# A nanobody against ribosomal protein L28

The nanobody in this study covers a largely helical face of 50S ribosomal protein L28 from Cyanophyceae, where hydrophobic side chains lie among charged ones, and reaches onto a neighbouring patch of loops and strands. All structures and effects on binding described here are computed, not measured, and may be mistaken.

Target sequence: MKLKIIGKCGSLNQFVRKVKNSKGQIVLYPKVKGQRNPNNPRHWAWNLTWKDKVDDKFISRSTNVPPGRVSQVKAMILENLDISEIQAFLKR

Starting nanobody: EVQLLESGGGEVQPGGSLRLSCAASGFTFSTYSMSWYRQAPGKQREWVSVILEGGYTFYAESVKGRFTISRDNAKNTLYLQMSSLRAEDTAVYYCVRGFDLSGLYADLGPKYWGQGTLVTVKP

Here is the predicted structure of the unmutated complex.
């Protein structure tokens, strides 16, 4: 099951990266021994997505979230903190 | 049964300080985010501050630099140190249990609210 936590200011998303290698094969990242565990954040890629208003248009933005920061970002989204607070936390 | 019991409210002069406490029981305190909210007479409830299970803190702009949220997981107690108090800080302050953050799919159930403690900053 892929987690998506939706808040007022943005969303935290769980996914896998598909990367084609030099032999044309699709490789999934992060690499995991055995089956991916839905409850292990290190088995997945994570990003924070949000929309900025620029010149009366909404532009989609995203940034990666390290697995060790996932629980904190989840909490900040659920508490409806501004996206700027979450971005500042991620730069620490 | 979840219980949140606030204390430490009272009357104070402008520029004064108060420390609020919230004694928590009936749940695993250390894994939850904990917040303070306040409600002034005739106004909607307003978020004041949050502390995450890992100790990270965040504040409403109106209280930044004046209020400090903290927790003591060994005593199951949440604190709010308020300083440089102003008349507009007069409100009932509520201790609020947020979300269990111990796992990715941990309980996202409703927030629990204490009964509140009144803070009055006299003009």
């Amino acid at each position: 099951m892929k987690l998506k936590i939706i808040g007022k200011c943005g969303s935290l998303n769980q996914f896998v990266r598909k990367v084609k290698n030099s032999k044309g094969q699709i490789v999934l990242y992060p690499k995991v021994k055995g089956q991916r565990n839905p409850n292990n954040p290190r088995h997945w890629a994570w990003n924070l997505t949000w929309k900025d208003k620029v010149d009366d248009k909404f532009i989609s933005r995203s940034t990666n979230v390290p697995p060790g920061r996932v629980s904190q970002v989840k909490a900040m989204i659920l508490e409806n903190l501004d996206i700027s607070e979450i971005q500042a936390f991620l730069k620490r | 049964e979840v219980q949140l019991l606030e204390s430490g409210g009272g009357e104070v002069q402008p520029g004064g300080s108060l420390r609020l406490s919230c004694a928590a029981s009936g749940f695993t305190f250390s894994t939850y985010s904990m917040s303070w909210y306040r409600q002034a007479p005739g106004k909607q409830r307003e978020w004041v501050s949050v502390i995450l299970e890992g100790g990270y803190t965040f504040y409403a702009e109106s209280v930044k630099g004046r209020f400090t949220i903290s927790r003591d997981n060994a005593k199951n107690t949440l604190y709010l140190q308020m300083s440089s108090l102003r008349a507009e800080d007069t409100a009932v302050y509520y201790c609020v249990r947020g979300f269990d953050l111990s796992g990715l799919y941990a309980d996202l159930g409703p927030k629990y609210w204490g009964q509140g403690t009144l803070v009055t900053v006299k003009p």

Residues are numbered sequentially along each chain, not by an antibody scheme. Each mutant is made from the best design so far, called the reference, and compared with it.

## The helical face and the adjoining loops

V50K, in the binder's CDR2, is predicted to impair binding. The valine rests against target E79, and with lysine the model cannot place the binder reliably. A lysine near a glutamate looks attractive on paper, but there may be too little room here for a long, charged chain. The starting design remains the reference.

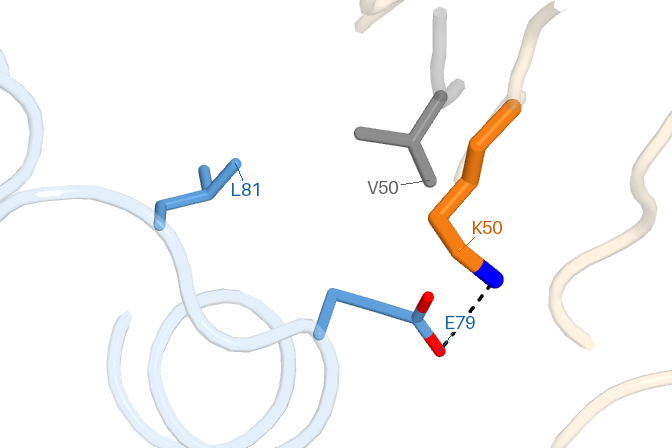
V50K, with the old side chain in gray, the new one in orange, and target E79 and L81 in blue. Dashes in these pictures mark polar contacts in a single prediction; a bond that most other predictions lack is treated as absent in the text.

L104W, in CDR3, is predicted to be neutral. The leucine lies against target N39, P41 and W46, and its backbone hydrogen bonds to target K74. Tryptophan keeps all of this and also reaches target P38 and V70. Covering more surface brings no evident gain, so leucine stays.

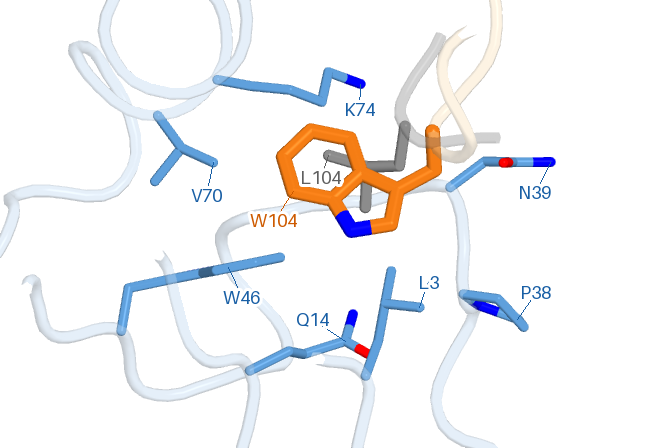
L104W among target L3, P38, N39, W46, V70 and K74.

A mutant combining S33K in CDR1 with G103D and Y105Q in CDR3 comes out behind in the prediction. In the reference, binder S33 hydrogen bonds to target E79, and the backbone of binder G103 to target K74. Binder Y105 touches target M1, L3, P38 and N39 and hydrogen bonds to target Q14. The mutant has no dependable binding geometry, and the loss cannot be assigned to any one change. None is kept.

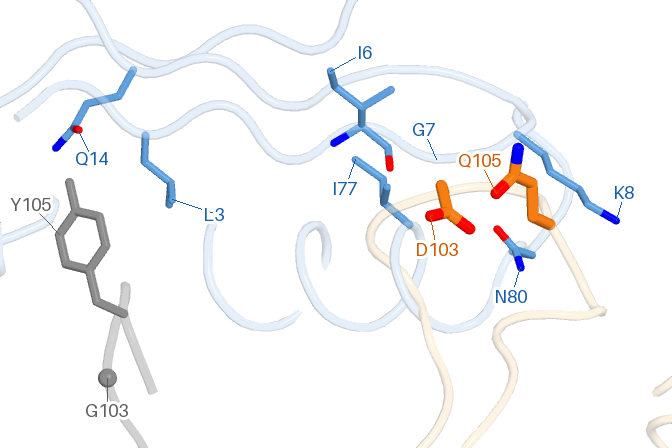
Y105Q and G103D laid onto the earlier design's pose, near target L3, K8, Q14, I77 and N80.

## CDR1 and CDR2 along the helices

E53N, in CDR2, is predicted to improve binding. The glutamate only grazes target S71, and the asparagine is similarly marginal at target Q72. Elsewhere, binder F58 gains contact with target E85, while binder L52 loses target A75. These shifts do not clearly explain the result, although shedding a negative charge may suit a face that carries target E79 and E85. This mutant becomes the reference.

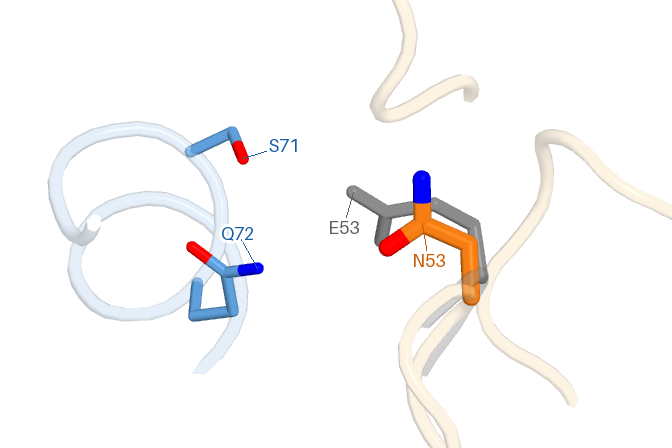
E53N beside target S71 and Q72.

Y56F, also in CDR2, comes out level in the prediction. The tyrosine leans on target F89, and phenylalanine touches both that ring and target Q72. Binder S33 picks up a hydrogen bond to target E79, while binder F58 loses target E85. The tyrosine hydroxyl appears dispensable, but the change is not adopted.

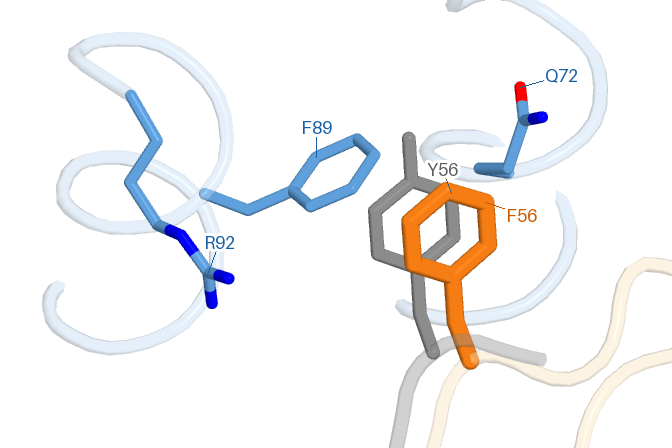
Y56F with target Q72, F89 and R92.

With S35D in CDR1, the nanobody is about as likely to bind, by the model. The serine makes only glancing contact with target E79, and aspartate puts a like charge close to it. Binder L52 regains target A75, and binder F58 loses target F89. The repulsion one would expect does not show in the outcome, and the contacts do not say why. Serine is retained.

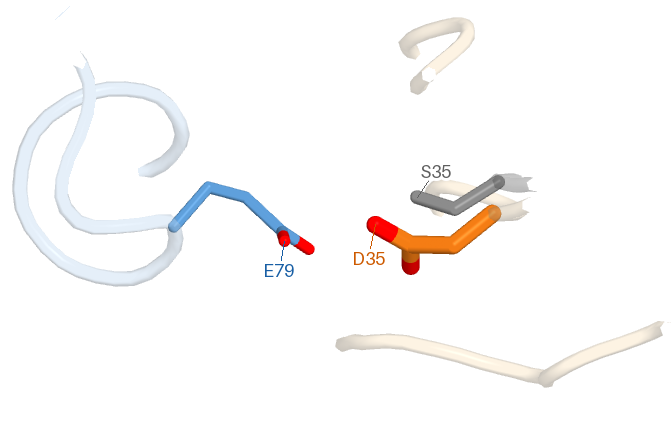
S35D next to target E79.

## CDR3 and its neighbours

Y105M leaves predicted binding about the same. The tyrosine spans target L3, P38 and N39, whereas methionine meets only L3. The ring's contacts with the target loop therefore seem to be worth little in this reference, which stays as it is.

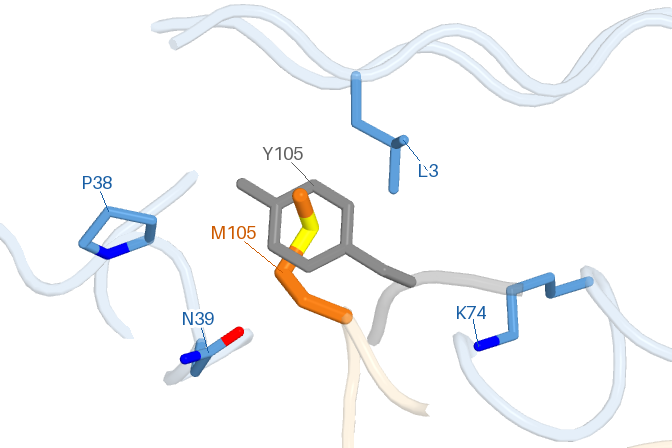
Y105M with target L3, P38, N39 and K74.

Y105S is predicted to be neutral as well. The short serine gives up the tyrosine's packing and merely brushes target L3 and K74. Binder L108 gains target L78, while binder F58 loses target E85 and binder L104 loses its backbone hydrogen bond to target K74. This again suggests that position 105 carries little load in this setting. The reference is unchanged.

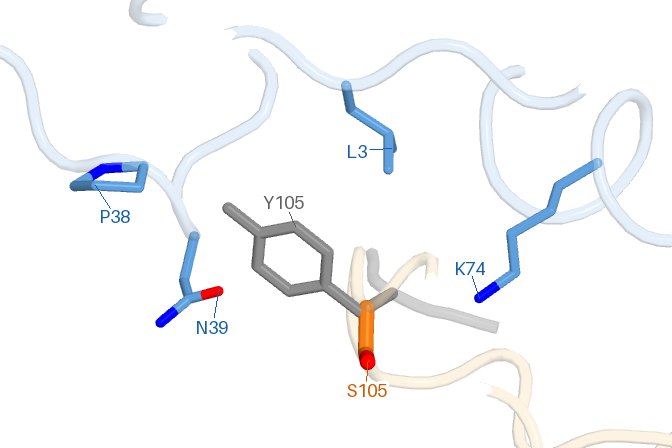
Y105S with target L3, P38, N39 and K74.

Together, Y56F in CDR2 and F99W and A106D in CDR3 are predicted to boost binding. Binder F56 keeps the contact with target F89 and adds target R92. At binder position 99, phenylalanine touches target L78, and the larger tryptophan extends to target E79 too. Binder residue 106 hardly reaches target K74 before or after. Broader coverage of the helix by the indole is a plausible contributor, particularly as Y56F alone makes no difference, but no mutant isolates it. All three changes enter the reference.

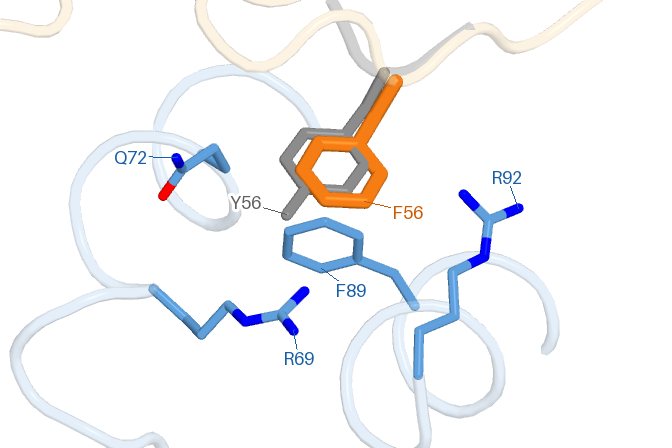
Y56F, from the combined mutant, with target R69, Q72, F89 and R92.

K111A, near the end of CDR3, is predicted to be strongly deleterious. The lysine forms a salt bridge with target E79. Alanine has neither the charge nor the reach to do so, and the model no longer settles on a convincing complex. Lysine stays.

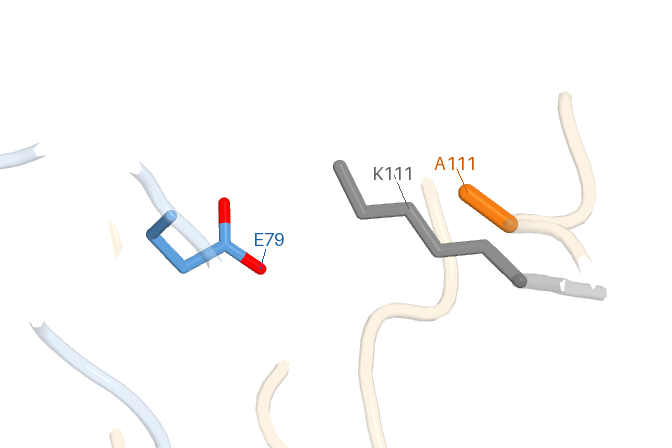
K111A opposite target E79.

K111Y also comes out far behind in the prediction. Tyrosine offers bulk and a hydroxyl but cannot reproduce the salt bridge to target E79, and the binder's placement is again uncertain. Since both a small and a large neutral residue fare badly, positive charge is probably what matters here. The reference keeps K111.

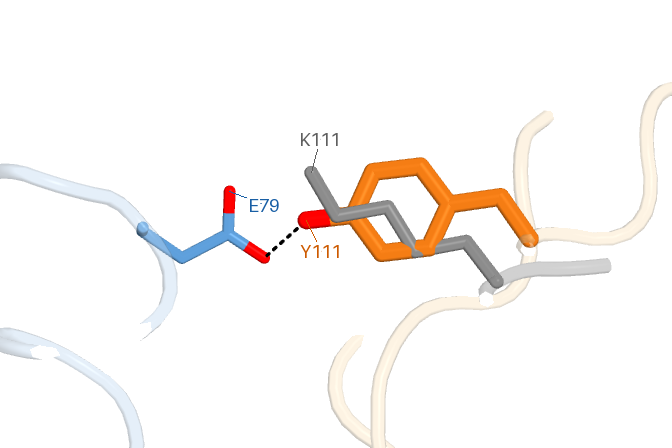
K111Y opposite target E79.

## The hydrophobic patches

F58Y, in CDR2, is predicted to diminish binding. The phenylalanine nestles among target M76, L81, E85 and F89, and tyrosine holds the first three but loses F89. The added hydroxyl may be awkward in this mostly nonpolar site, shifting the ring. The change is dropped.

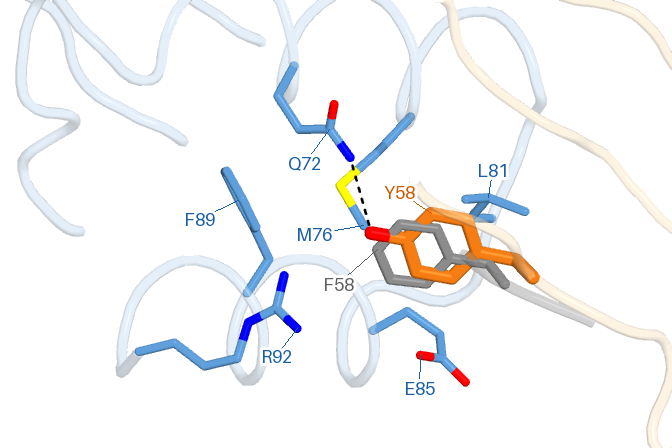
F58Y among target M76, L81, E85 and F89.

L104T makes the nanobody more likely to bind, by the model. The leucine covers target N39, P41, W46 and V70, while threonine retains only the backbone hydrogen bond to target K74. However, binder Y105 now leaves target P38 for P41 and V70, and binder V50 gains target L81. The smaller residue may let CDR3 settle differently, with its neighbour taking over part of the vacated patch. That would fit the lack of benefit from tryptophan here. T104 joins the reference.

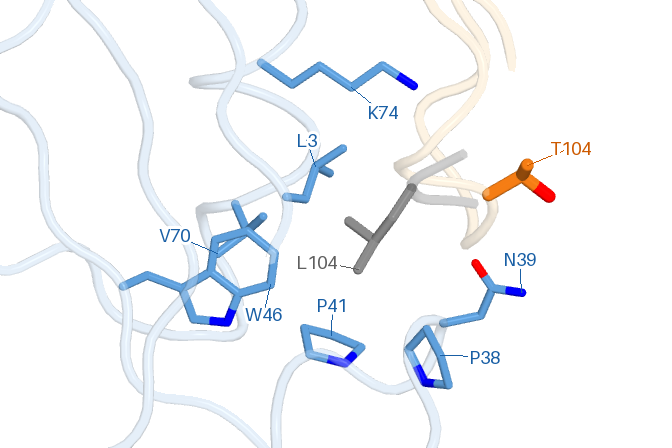
L104T with target N39, P41, W46, V70 and K74.

F58M is predicted to impair binding severely. In the reference, the ring sits against target M76, L81 and F89, and with methionine no trustworthy arrangement emerges. Hydrophobicity alone is apparently insufficient. Taken with F58Y, this suggests that the site prefers a flat, rigid ring without a polar tip, so phenylalanine remains.

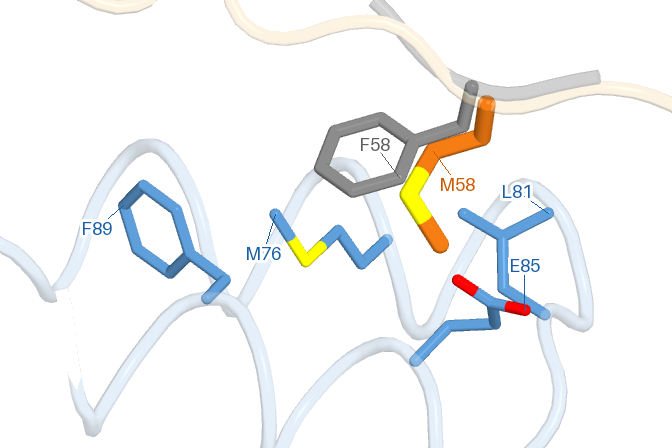
F58M among target M76, L81, E85 and F89.

With W99D, the nanobody is far less likely to bind, by the model. The tryptophan lies across target K74, A75, L78 and E79, whereas the mutant cannot be positioned with confidence. Aspartate removes a broad nonpolar surface and would bring negative charge near target E79, and either could account for the loss. Tryptophan is kept.

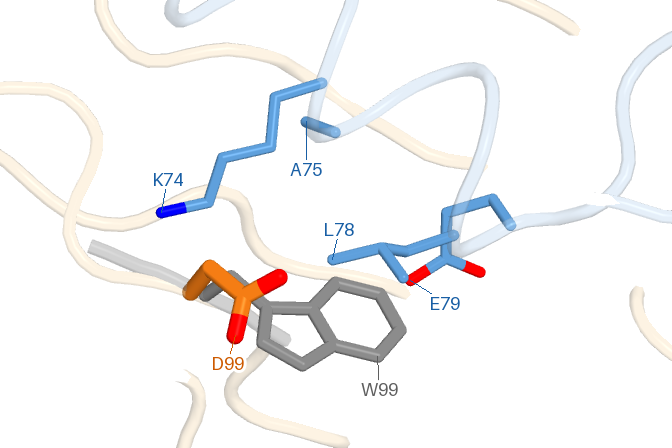
W99D against target K74, A75, L78 and E79.

## The middle of CDR3

Y105M, made on the current reference, is predicted to be beneficial. The tyrosine touches target N39, P41, V70 and S71, while methionine fits among target L3, N39, P41, W46, V70 and K74. Binder W47 gains target E79 and binder D106 gains target N39, although the salt bridge from binder K111 to target E79 disappears.

The same change is neutral in the earlier background, where binder L104 occupies much of this patch. Threonine at 104 has plausibly opened space that a flexible methionine can fill, though the two backgrounds differ elsewhere too. M105 is carried forward.

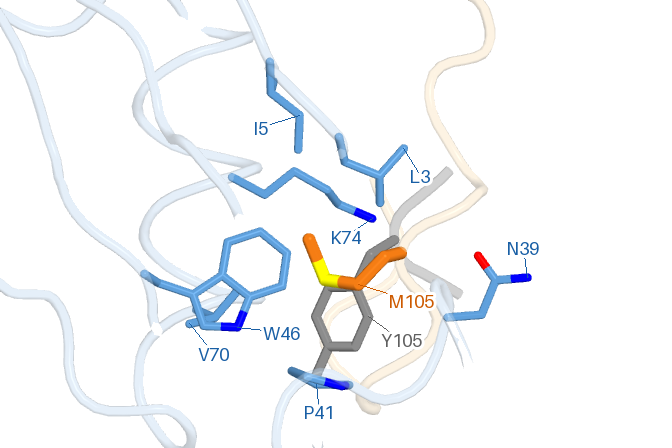
Y105M among target L3, N39, P41, W46, V70 and K74.

L108E comes out behind in the prediction. The leucine contacts target I5 and K74, and glutamate contacts target I5 and L78, with no salt bridge to the nearby lysine. The binder's framework residues Y37 and W47 both lose their hold on target E79. A carboxylate beside nonpolar side chains probably pays for shedding water and gets little back. Leucine stays.

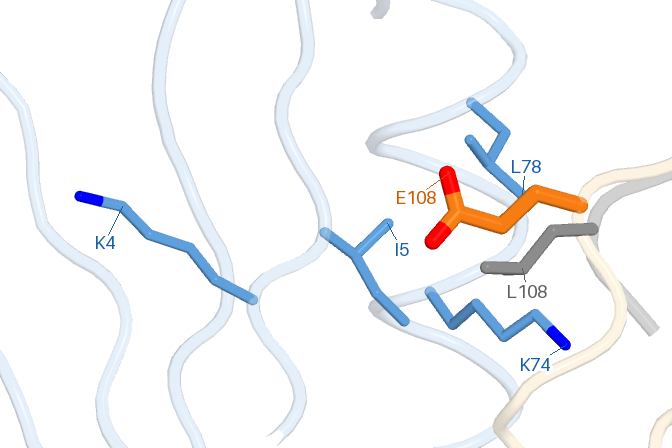
L108E with target K4, I5, K74 and L78.

S102T has no appreciable effect on predicted binding. Serine and threonine both just skim target S71, so the extra methyl group seems to have nothing to engage. The reference keeps serine.

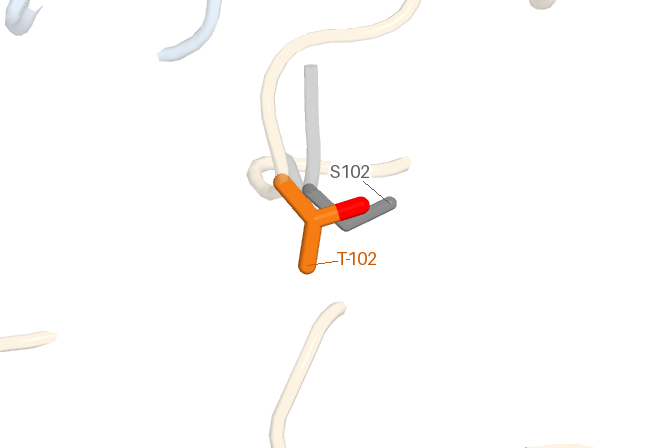
S102T, with no target residue close enough to be drawn.

## The interface as a whole

The best design carries E53N, Y56F, F99W, L104T, Y105M and A106D. It comes out far ahead of the start in the prediction, and its interface is modelled with confidence.

Final nanobody: EVQLLESGGGEVQPGGSLRLSCAASGFTFSTYSMSWYRQAPGKQREWVSVILNGGFTFYAESVKGRFTISRDNAKNTLYLQMSSLRAEDTAVYYCVRGWDLSGTMDDLGPKYWGQGTLVTVKP

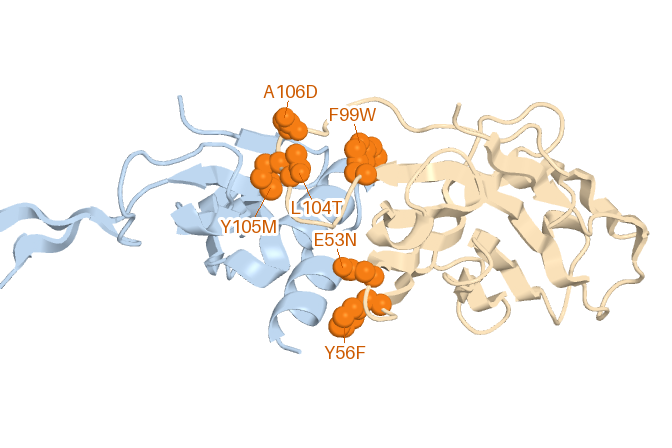
The final complex, with the target in pale blue, the binder in pale orange, and side chains that differ from the start as orange spheres.

The predictions favor aromatic anchors on the target's helical face. Binder position 58 does best with phenylalanine against target M76, L81 and F89, and position 99 suits a large ring over target A75, L78 and E79. Position 56, beside target F89, accepts either tyrosine or phenylalanine. At the patch around target P41, W46 and V70, the favored pairing is a small threonine at binder position 104 with methionine at 105. Nearby, binder L108 supplies nonpolar contact with target I5, and the CDR3 backbone hydrogen bonds to target S71 and K74.

As for charge, the predictions favor neutral asparagine over glutamate at binder position 53, and lysine at 111. Replacing that lysine is very costly where tested, although its salt bridge is absent from the final model, so its exact role is uncertain. They disfavor acidic residues at binder positions 99 and 108, lysine at 50, and tyrosine or methionine at 58. An opposite charge nearby on the target is not enough reason to give up a hydrophobic side chain that already fits.